# Redesigning a Minibinder for LexA, One Substitution at a Time

The target is the DNA-binding domain of the LexA repressor. Every structure and every outcome here is computed: none of these binders has been made or tested, so each statement about binding is a prediction.

Target sequence: MKWMQFIKNRRINMKDLTPRQQDLLQFIIAFKQTNGYSPTCREMRTGINTKSKSHIEQMLDTLEDKKYIKIKHRKGMPSIIKICKFPELNLD

Starting binder, 64 residues: MSIEEILKGLTKKQQRLFRLMIAGMRIGQMRAARERGEEIPASQITPTPEQLERYARTVREELQ

Predicted starting complex, target first:
Amino acid sequence: MKWMQFIKNRRINMKDLTPRQQDLLQFIIAFKQTNGYSPTCREMRTGINTKSKSHIEQMLDTLEDKKYIKIKHRKGMPSIIKICKFPELNLD
Amino acid sequence: MSIEEILKGLTKKQQRLFRLMIAGMRIGQMRAARERGEEIPASQITPTPEQLERYARTVREELQ
Repeated sequence: MKWMQFIKNRRINMKDLTPRQQDLLQFIIAFKQTNGYSPTCREMRTGINTKSKSHIEQMLDTLEDKKYIKIKHRKGMPSIIKICKFPELNLD
Repeated sequence: MSIEEILKGLTKKQQRLFRLMIAGMRIGQMRAARERGEEIPASQITPTPEQLERYARTVREELQ
């Protein structure tokens, strides 16, 4: 239910993002909704059909700079991506 | 209902999110299979009717 609530709260359009940045954000949200954890970079590349790891990293930096996500880096473990544009709770 | 029938009842924005939810489910199941030592192509991973209903309801409520 909080996942669905978060999706509703994102009804505001994403005017400050390029189409590819919107695709990546929407994929991260959908992946977390269906699987319950954050996608890896490889999974993100597959999900938005891009070959470029550096392009994913640049888009993630932009999404974080604009406060749509927060990336929690963990020593020796995969990073956690939190969706931050809307209020509330840990979504990963 | 089939995926195609559900899509006909959705707007283009709803269709995009619906397809992304299916893709995310498939990619996650492929990782789970790899952790079990299996390689399963995405085409073999079929959403259940319950998953399709849940995803369709989600996109309708979100993008009315």

## Arginine in place of Leu17, glutamate in place of Leu20, valine in place of Arg34

Per the model, binding after arginine replaces Leu17, glutamate replaces Leu20 and valine replaces Arg34 moves downward relative to the starting design, the first incumbent. All three positions lie on the binder's helix 2. In the incumbent, Leu20 rests against the target's Phe27, Leu17 has no lasting contact, and Arg34 sits near the target's Arg42, positive beside positive. The mutant gives no pose the model trusts, so there are no new contacts to read. A likely contributor is glutamate 20, which would put a negative charge where a nonpolar side chain met an aromatic ring, but the three substitutions can't be separated. The starting design stays the incumbent.

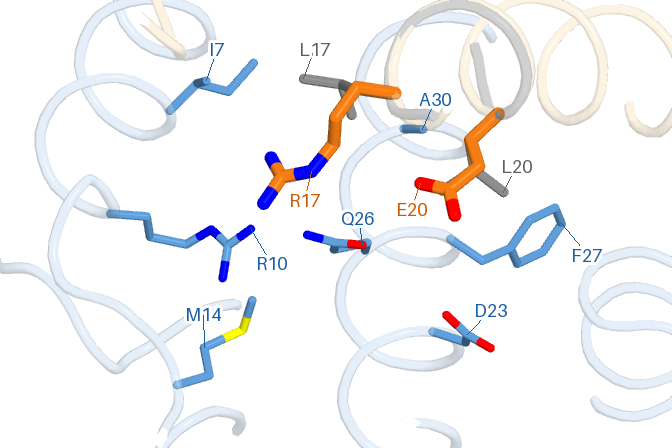
Close-up of arginine at 17 and glutamate at 20, laid onto the earlier design's pose, with the old side chains gray, the new ones orange and target residues including Asp23, Gln26, Phe27 and Ala30 blue. Throughout, dashed lines are the polar contacts of just the one model drawn; a bond that most other predictions lack is treated as absent in the text.

## Isoleucine in place of Tyr55

The mutant with isoleucine in place of Tyr55 shows essentially unchanged predicted binding to the target. Tyr55, on the binder's helix 3, lies against the target's Thr34. Isoleucine makes no lasting contact there, and the binder's Met21 also loses its hold on Thr34. Since the prediction barely moves, these contacts probably contribute little in this pose. The incumbent keeps Tyr55.

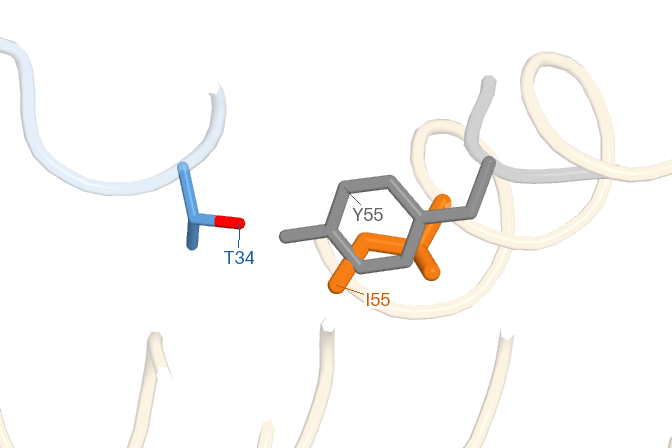
Close-up of isoleucine in place of Tyr55, with the target's Thr34.

## Valine in place of Leu17, tyrosine in place of Gly24, asparagine in place of Arg31

The mutant with valine for Leu17, tyrosine for Gly24 and asparagine for Arg31 should bind the target less avidly than the incumbent. All three sit on helix 2. Gly24 hydrogen-bonds through its backbone to the target's Asn35, while Arg31 lies against Tyr37 and Glu43 and forms a salt bridge with Glu43. Leu17 still has no steady partner. The model finds no reliable pose for the mutant. Asparagine is uncharged and can't replace that salt bridge, which may be part of the loss; the bulk of tyrosine 24 may be another. The incumbent is unchanged.

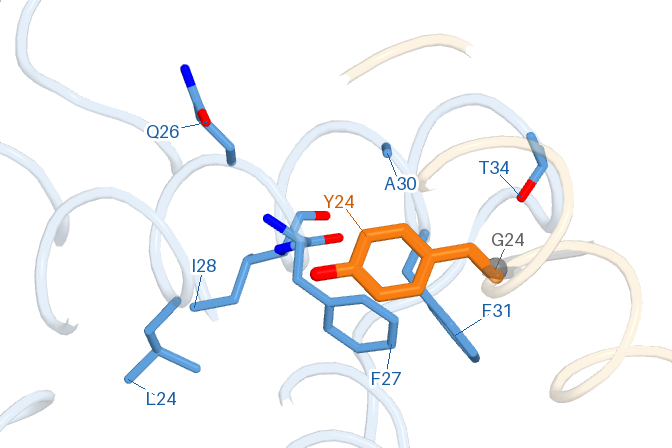
Close-up of tyrosine in place of Gly24, laid onto the earlier design's pose, with target residues including Gln26, Phe27, Ala30, Phe31 and Thr34.

## Glycine in place of Glu62

Against the target, the mutant with glycine in place of Glu62 is predicted to perform far better than the incumbent. Glu62, on helix 3, touches the target's Ile7 and hydrogen-bonds to the backbone of Lys8. Glycine has no side chain and gives up both contacts. The whole pose shifts, however: the binder's Lys12 gains a backbone hydrogen bond to the target's Asp92, and Leu17 now meets Ala30 and Leu89. Perhaps the glutamate was holding the binder in a poorer position, though the contacts alone don't prove it. Glycine 62 is carried forward.

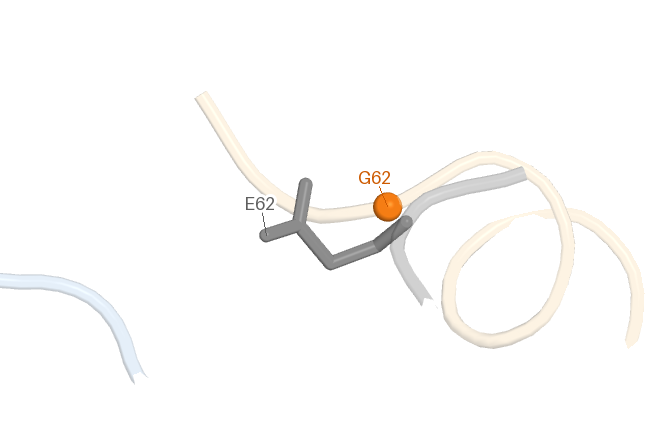
Close-up of glycine in place of Glu62, with the old binder laid onto the new pose and no target residue close enough to be drawn.

## Aspartate in place of Lys12, lysine in place of Gln64

For aspartate in place of Lys12 together with lysine in place of Gln64, the predicted affinity is at parity with the incumbent. Lys12, on helix 2, offers a backbone hydrogen bond to the target's Asp92, and aspartate 12 loses it. Gln64, in the loop at the binder's end, only grazes Arg11, Gln33 and Phe86; lysine 64 still brushes Phe86. The likely lesson is that neither site carries much of the interface, although two small opposing effects could also cancel. Neither substitution is kept.

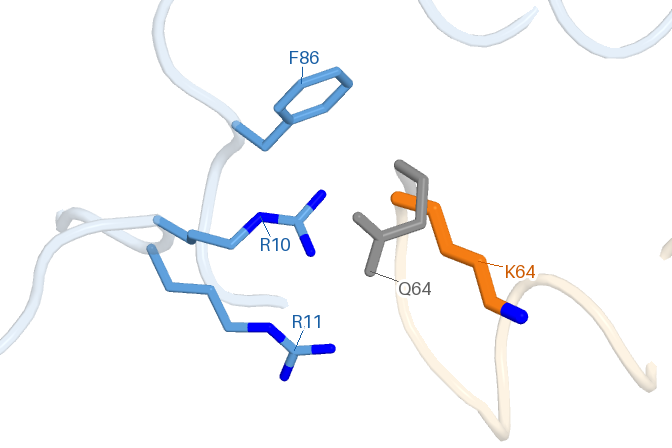
Close-up of lysine in place of Gln64, with the target's Arg10, Arg11 and Phe86.

## Phenylalanine in place of Gln14

Per the model, binding after phenylalanine replaces Gln14 moves sharply downward relative to the incumbent. Gln14, on helix 2, hydrogen-bonds to the target's Asn90. Phenylalanine rests against Leu91 instead, and the pose shifts. Leu17 picks up Gln26 but loses Ala30, Leu63 lets go of Gln33, and Lys12 loses its bond to Asp92. Phenylalanine's side chain can't hydrogen-bond to Asn90 as glutamine's does, and that probably matters here, along with the contacts lost in the shift. The incumbent keeps Gln14.

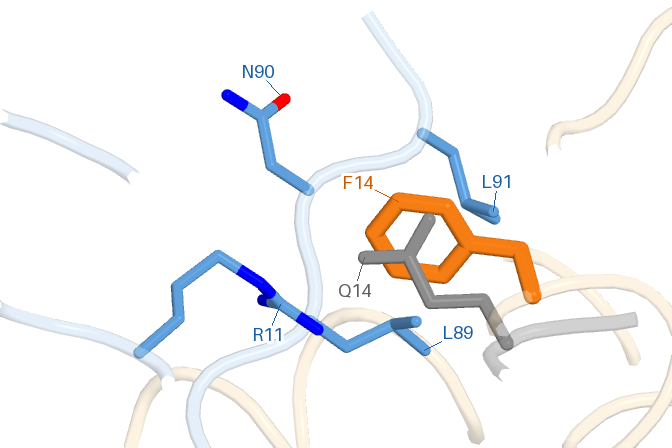
Close-up of phenylalanine in place of Gln14, with the old binder laid onto the new pose and the target's Arg11, Leu89, Asn90 and Leu91.

## Glutamine in place of Thr11, tyrosine in place of Arg16, valine in place of Leu20

The mutant with glutamine for Thr11, tyrosine for Arg16 and valine for Leu20 shows strongly reduced predicted binding to the target. Thr11, in the loop before helix 2, hydrogen-bonds to the backbone of the target's Leu89 and touches Asp92. On helix 2, Arg16 lies along Gln26, and Leu20 covers Gln26 and Phe27. No dependable pose emerges for the mutant. Valine is smaller than leucine and would cover less of Phe27, a plausible part of the loss, but the blame can't be divided among the three. The incumbent stands.

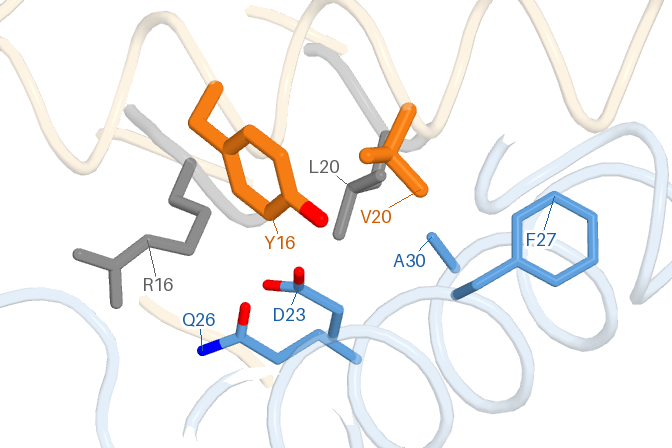
Close-up of valine in place of Leu20 and tyrosine in place of Arg16, with the target's Asp23, Gln26, Phe27 and Ala30.

## Lysine in place of Arg16, leucine in place of Thr58

The mutant with lysine in place of Arg16 and leucine in place of Thr58 should bind the target more avidly than the incumbent. Arg16 only lies along Gln26. Lysine 16 keeps that contact, adds a hydrogen bond to Gln26 and forms a salt bridge with Asp23. On helix 3, Thr58 merely skims Gln33, whereas leucine 58 rests firmly on it. Arg31 also gains contact with Glu43, while Lys12 loses its bond to Asp92 and Leu17 its touch on Ala30. The new pairing of opposite charges at Asp23 is a likely source of the gain, but leucine 58 may share in it. Both substitutions join the incumbent.

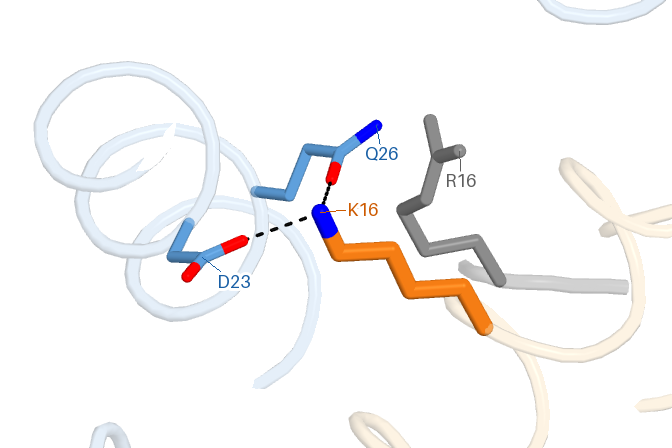
Close-up of lysine in place of Arg16, with the target's Asp23 and Gln26.

## Arginine in place of Leu58

Against the target, the mutant with arginine in place of Leu58 is predicted to perform worse than the incumbent. This changes a residue that has only just arrived. Leucine 58 rests on the target's Gln33; arginine only grazes it, the pose shifts, and Arg31 loses its contact with Glu43. Arginine's charge finds no partner here, which may be why it suits the site less well. The result favors leucine over arginine, but doesn't show how much leucine gained over the original threonine. Leucine 58 stays.

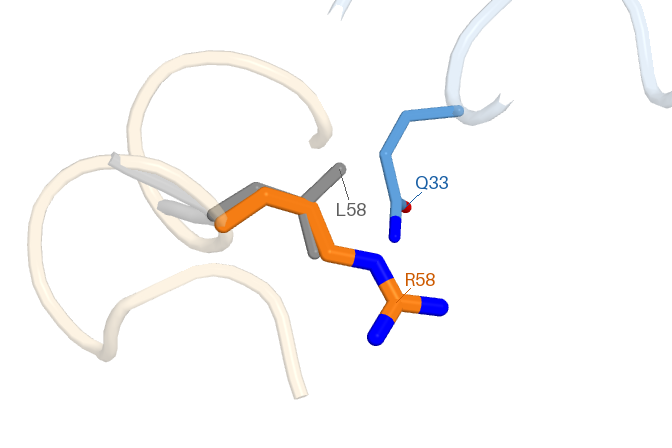
Close-up of arginine in place of Leu58, with the target's Gln33.

## Isoleucine in place of Gln14, lysine in place of Leu17, tryptophan in place of Gln64

For isoleucine in place of Gln14, lysine in place of Leu17 and tryptophan in place of Gln64, the model predicts a large loss of affinity against the incumbent. Gln14 now only skims the target's Leu89, Leu17 sits squarely against that same leucine, and Gln64 has no steady contact. The mutant yields no trustworthy pose. Lysine 17 would set a charge against nonpolar Leu89, a reasonable suspect, though not one this trial isolates. The incumbent remains as it was.

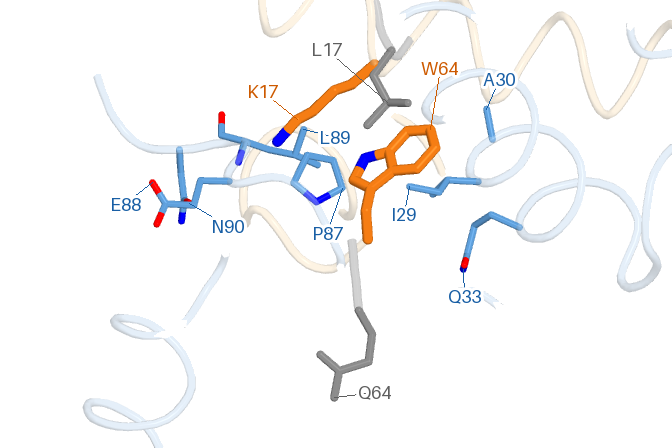
Close-up of tryptophan in place of Gln64 and lysine in place of Leu17, laid onto the earlier design's pose, with target residues including Ile29, Ala30, Gln33, Leu89 and Asn90.

## Serine in place of Met25

Per the model, binding after serine replaces Met25 moves downward relative to the incumbent. Met25, on helix 2, hydrogen-bonds through its backbone to the target's Thr34. Serine 25 loses that bond and only brushes Thr34 and Asn35, while Arg34 nearby loses its contact with the target's Arg42. Serine also has a backbone, so the lost bond suggests a small local change in how the helix sits. Met25 is retained.

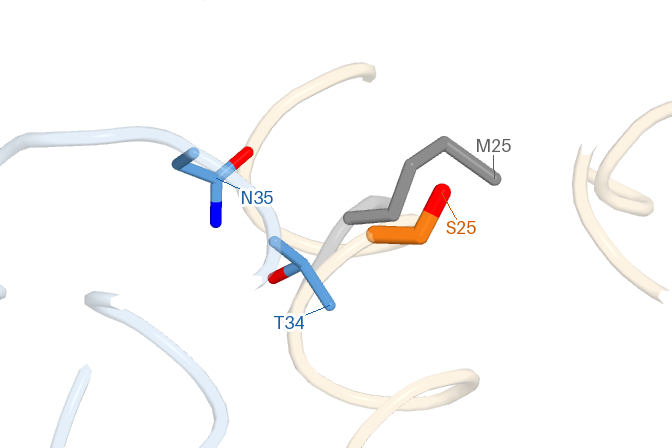
Close-up of serine in place of Met25, with the target's Thr34 and Asn35.

## Glutamine in place of Arg34, leucine in place of Arg54

The mutant with glutamine in place of Arg34 and leucine in place of Arg54 shows strongly reduced predicted binding to the target. Arg34, on helix 2, touches the target's Arg42 despite their like charges. Arg54, on helix 3, skims Gln33 and Thr34. Neither replacement makes a steady contact, and Leu20 loses its hold on Phe27. Removing a like charge might have been expected to help, and the contacts don't fully explain so large a drop. Both arginines stay.

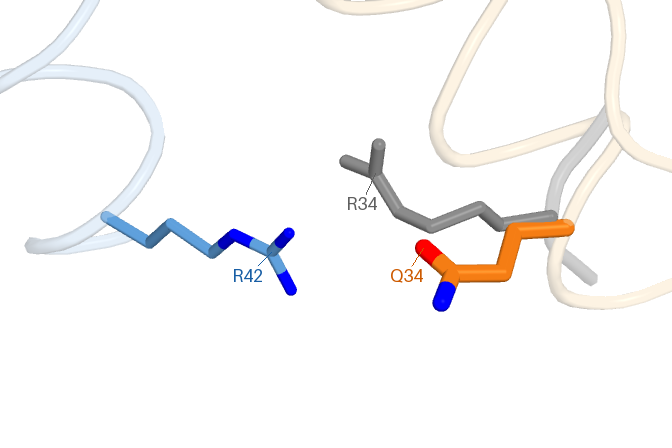
Close-up of glutamine in place of Arg34, with the target's Arg42.

## Phenylalanine in place of Leu17, Leu20 and Leu63

The mutant with phenylalanine in place of Leu17, Leu20 and Leu63 should bind the target more avidly than the incumbent. On helix 2, Leu17 touches only Leu89, while phenylalanine 17 reaches Gln26, Ile29, Ala30 and Leu89. Leu20 covers Gln26 and Phe27; phenylalanine 20 adds Asp23 and Ile48. In the end loop, Leu63 grazes Gln33, whereas phenylalanine 63 settles on Pro87 and Leu89. Gln14 regains its hydrogen bond to Asn90 and meets Leu89. Some contacts go: lysine 16 loses its hydrogen bond to Gln26, Arg31 its touch on Glu43, and Arg34 its touch on Arg42. The larger aromatic side chains probably cover more of the target's nonpolar surface, but their shares can't be separated. All three are carried forward.

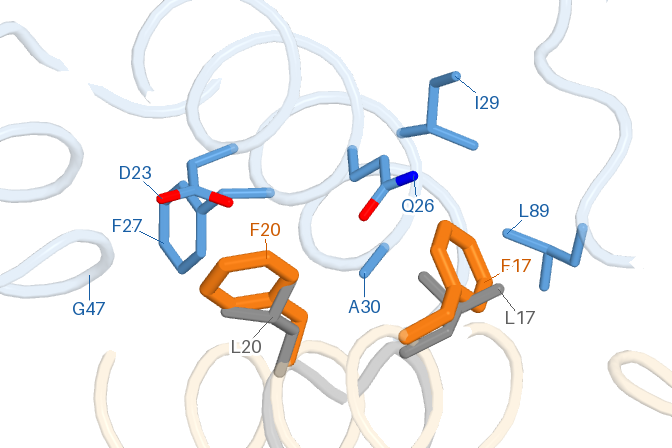
Close-up of phenylalanine in place of Leu20 and Leu17, with target residues including Asp23, Gln26, Phe27, Ile29, Ala30 and Leu89.

## Leucine in place of Met21, alanine in place of Glu61

Against the target, the mutant with leucine in place of Met21 and alanine in place of Glu61 is predicted to perform on par with the incumbent. Met21, on helix 2, rests against Ala30 and Thr34; leucine keeps both and adds Gln33. On helix 3, Glu61 only skims the target's Met4, and alanine drops that slight contact. Methionine and leucine are both nonpolar and similar in size, which probably explains the even result. The incumbent is unchanged.

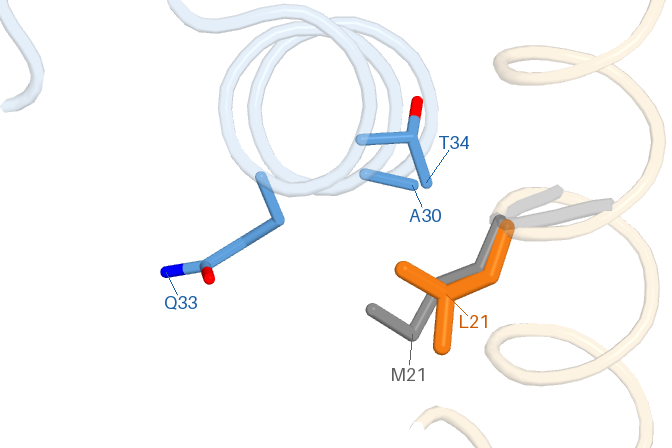
Close-up of leucine in place of Met21, with the target's Ala30, Gln33 and Thr34.

## Arginine in place of Ala23, alanine in place of Glu50

For arginine in place of Ala23 with alanine in place of Glu50, the predicted affinity is at parity with the incumbent. Ala23, on helix 2, touches nothing steadily. Arginine 23 lies against the target's Gly47 and hydrogen-bonds to its backbone. Glu50, on helix 3, has no lasting contact before or after the change. The contacts don't say why the added bond brings no predicted gain. Neither substitution is kept.

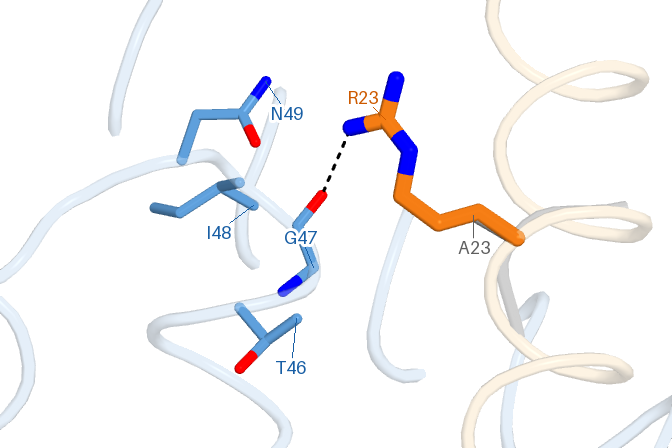
Close-up of arginine in place of Ala23, with the target's Thr46, Gly47, Ile48 and Asn49.

## Lysine in place of Phe20, arginine in place of Ile27

Per the model, binding after lysine replaces Phe20 and arginine replaces Ile27 moves sharply downward relative to the incumbent. Both positions are on helix 2. Phenylalanine 20 covers Asp23, Gln26, Phe27 and Ile48, while Ile27 nestles among Phe27, Phe31, Glu43 and Thr46. The mutant has no pose worth trusting. Two charged side chains replace nonpolar ones facing a largely nonpolar patch, a likely cause, though the pair can't be split. The incumbent stands.

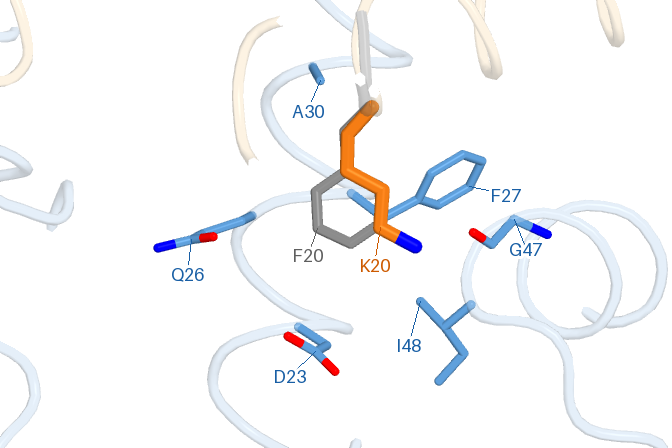
Close-up of lysine in place of Phe20, laid onto the earlier design's pose, with target residues including Asp23, Gln26, Phe27, Ala30 and Ile48.

## The final design

The best design overall is the mutant that introduced the three phenylalanines. It differs from the start by lysine 16, phenylalanines 17, 20 and 63, leucine 58 and glycine 62, and is predicted to bind far better than the starting design.

Final binder sequence: MSIEEILKGLTKKQQKFFRFMIAGMRIGQMRAARERGEEIPASQITPTPEQLERYARLVREGFQ

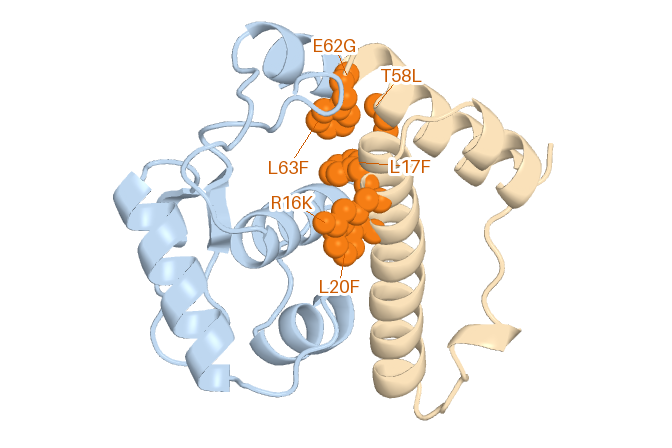
The whole final complex, with the target pale blue, the binder pale orange and the side chains that differ from the start shown as orange spheres.

## What this target wants from a binder

The predictions favor a binder whose helix 2 carries most of the interface. Positions 17, 20 and 27 call for nonpolar side chains, facing the target's Phe27, Ala30, Ile48 and Leu89. Phenylalanine looks best at 17 and 20, and isoleucine serves at 27. Every mutant with a charge at any of these three fares worse, as do those with valine at 17 or 20, though always alongside other changes.

Around that patch, polar partners matter. Lysine at 16 can pair with Asp23, and arginine at 31 with Glu43. Glutamine at 14 can reach Asn90; phenylalanine there costs a great deal on its own. Glycine at 24 and methionine at 25 give backbone hydrogen bonds to Asn35 and Thr34, and serine at 25 is a clear step down. Arg34 is best left alone, despite its like-charged neighbor.

On helix 3, glycine at 62 is strongly favored over glutamate, and leucine at 58 over arginine. Phenylalanine at 63 looks useful against Pro87 and Leu89, but was never tested alone. Position 55 tolerates isoleucine, and 21 appears to accept leucine.

The main things to avoid are charge against the nonpolar patch and the assumption that every added contact helps: arginine at 23 gained a hydrogen bond without a predicted benefit, while glycine at 62 gave up contacts and came out far ahead.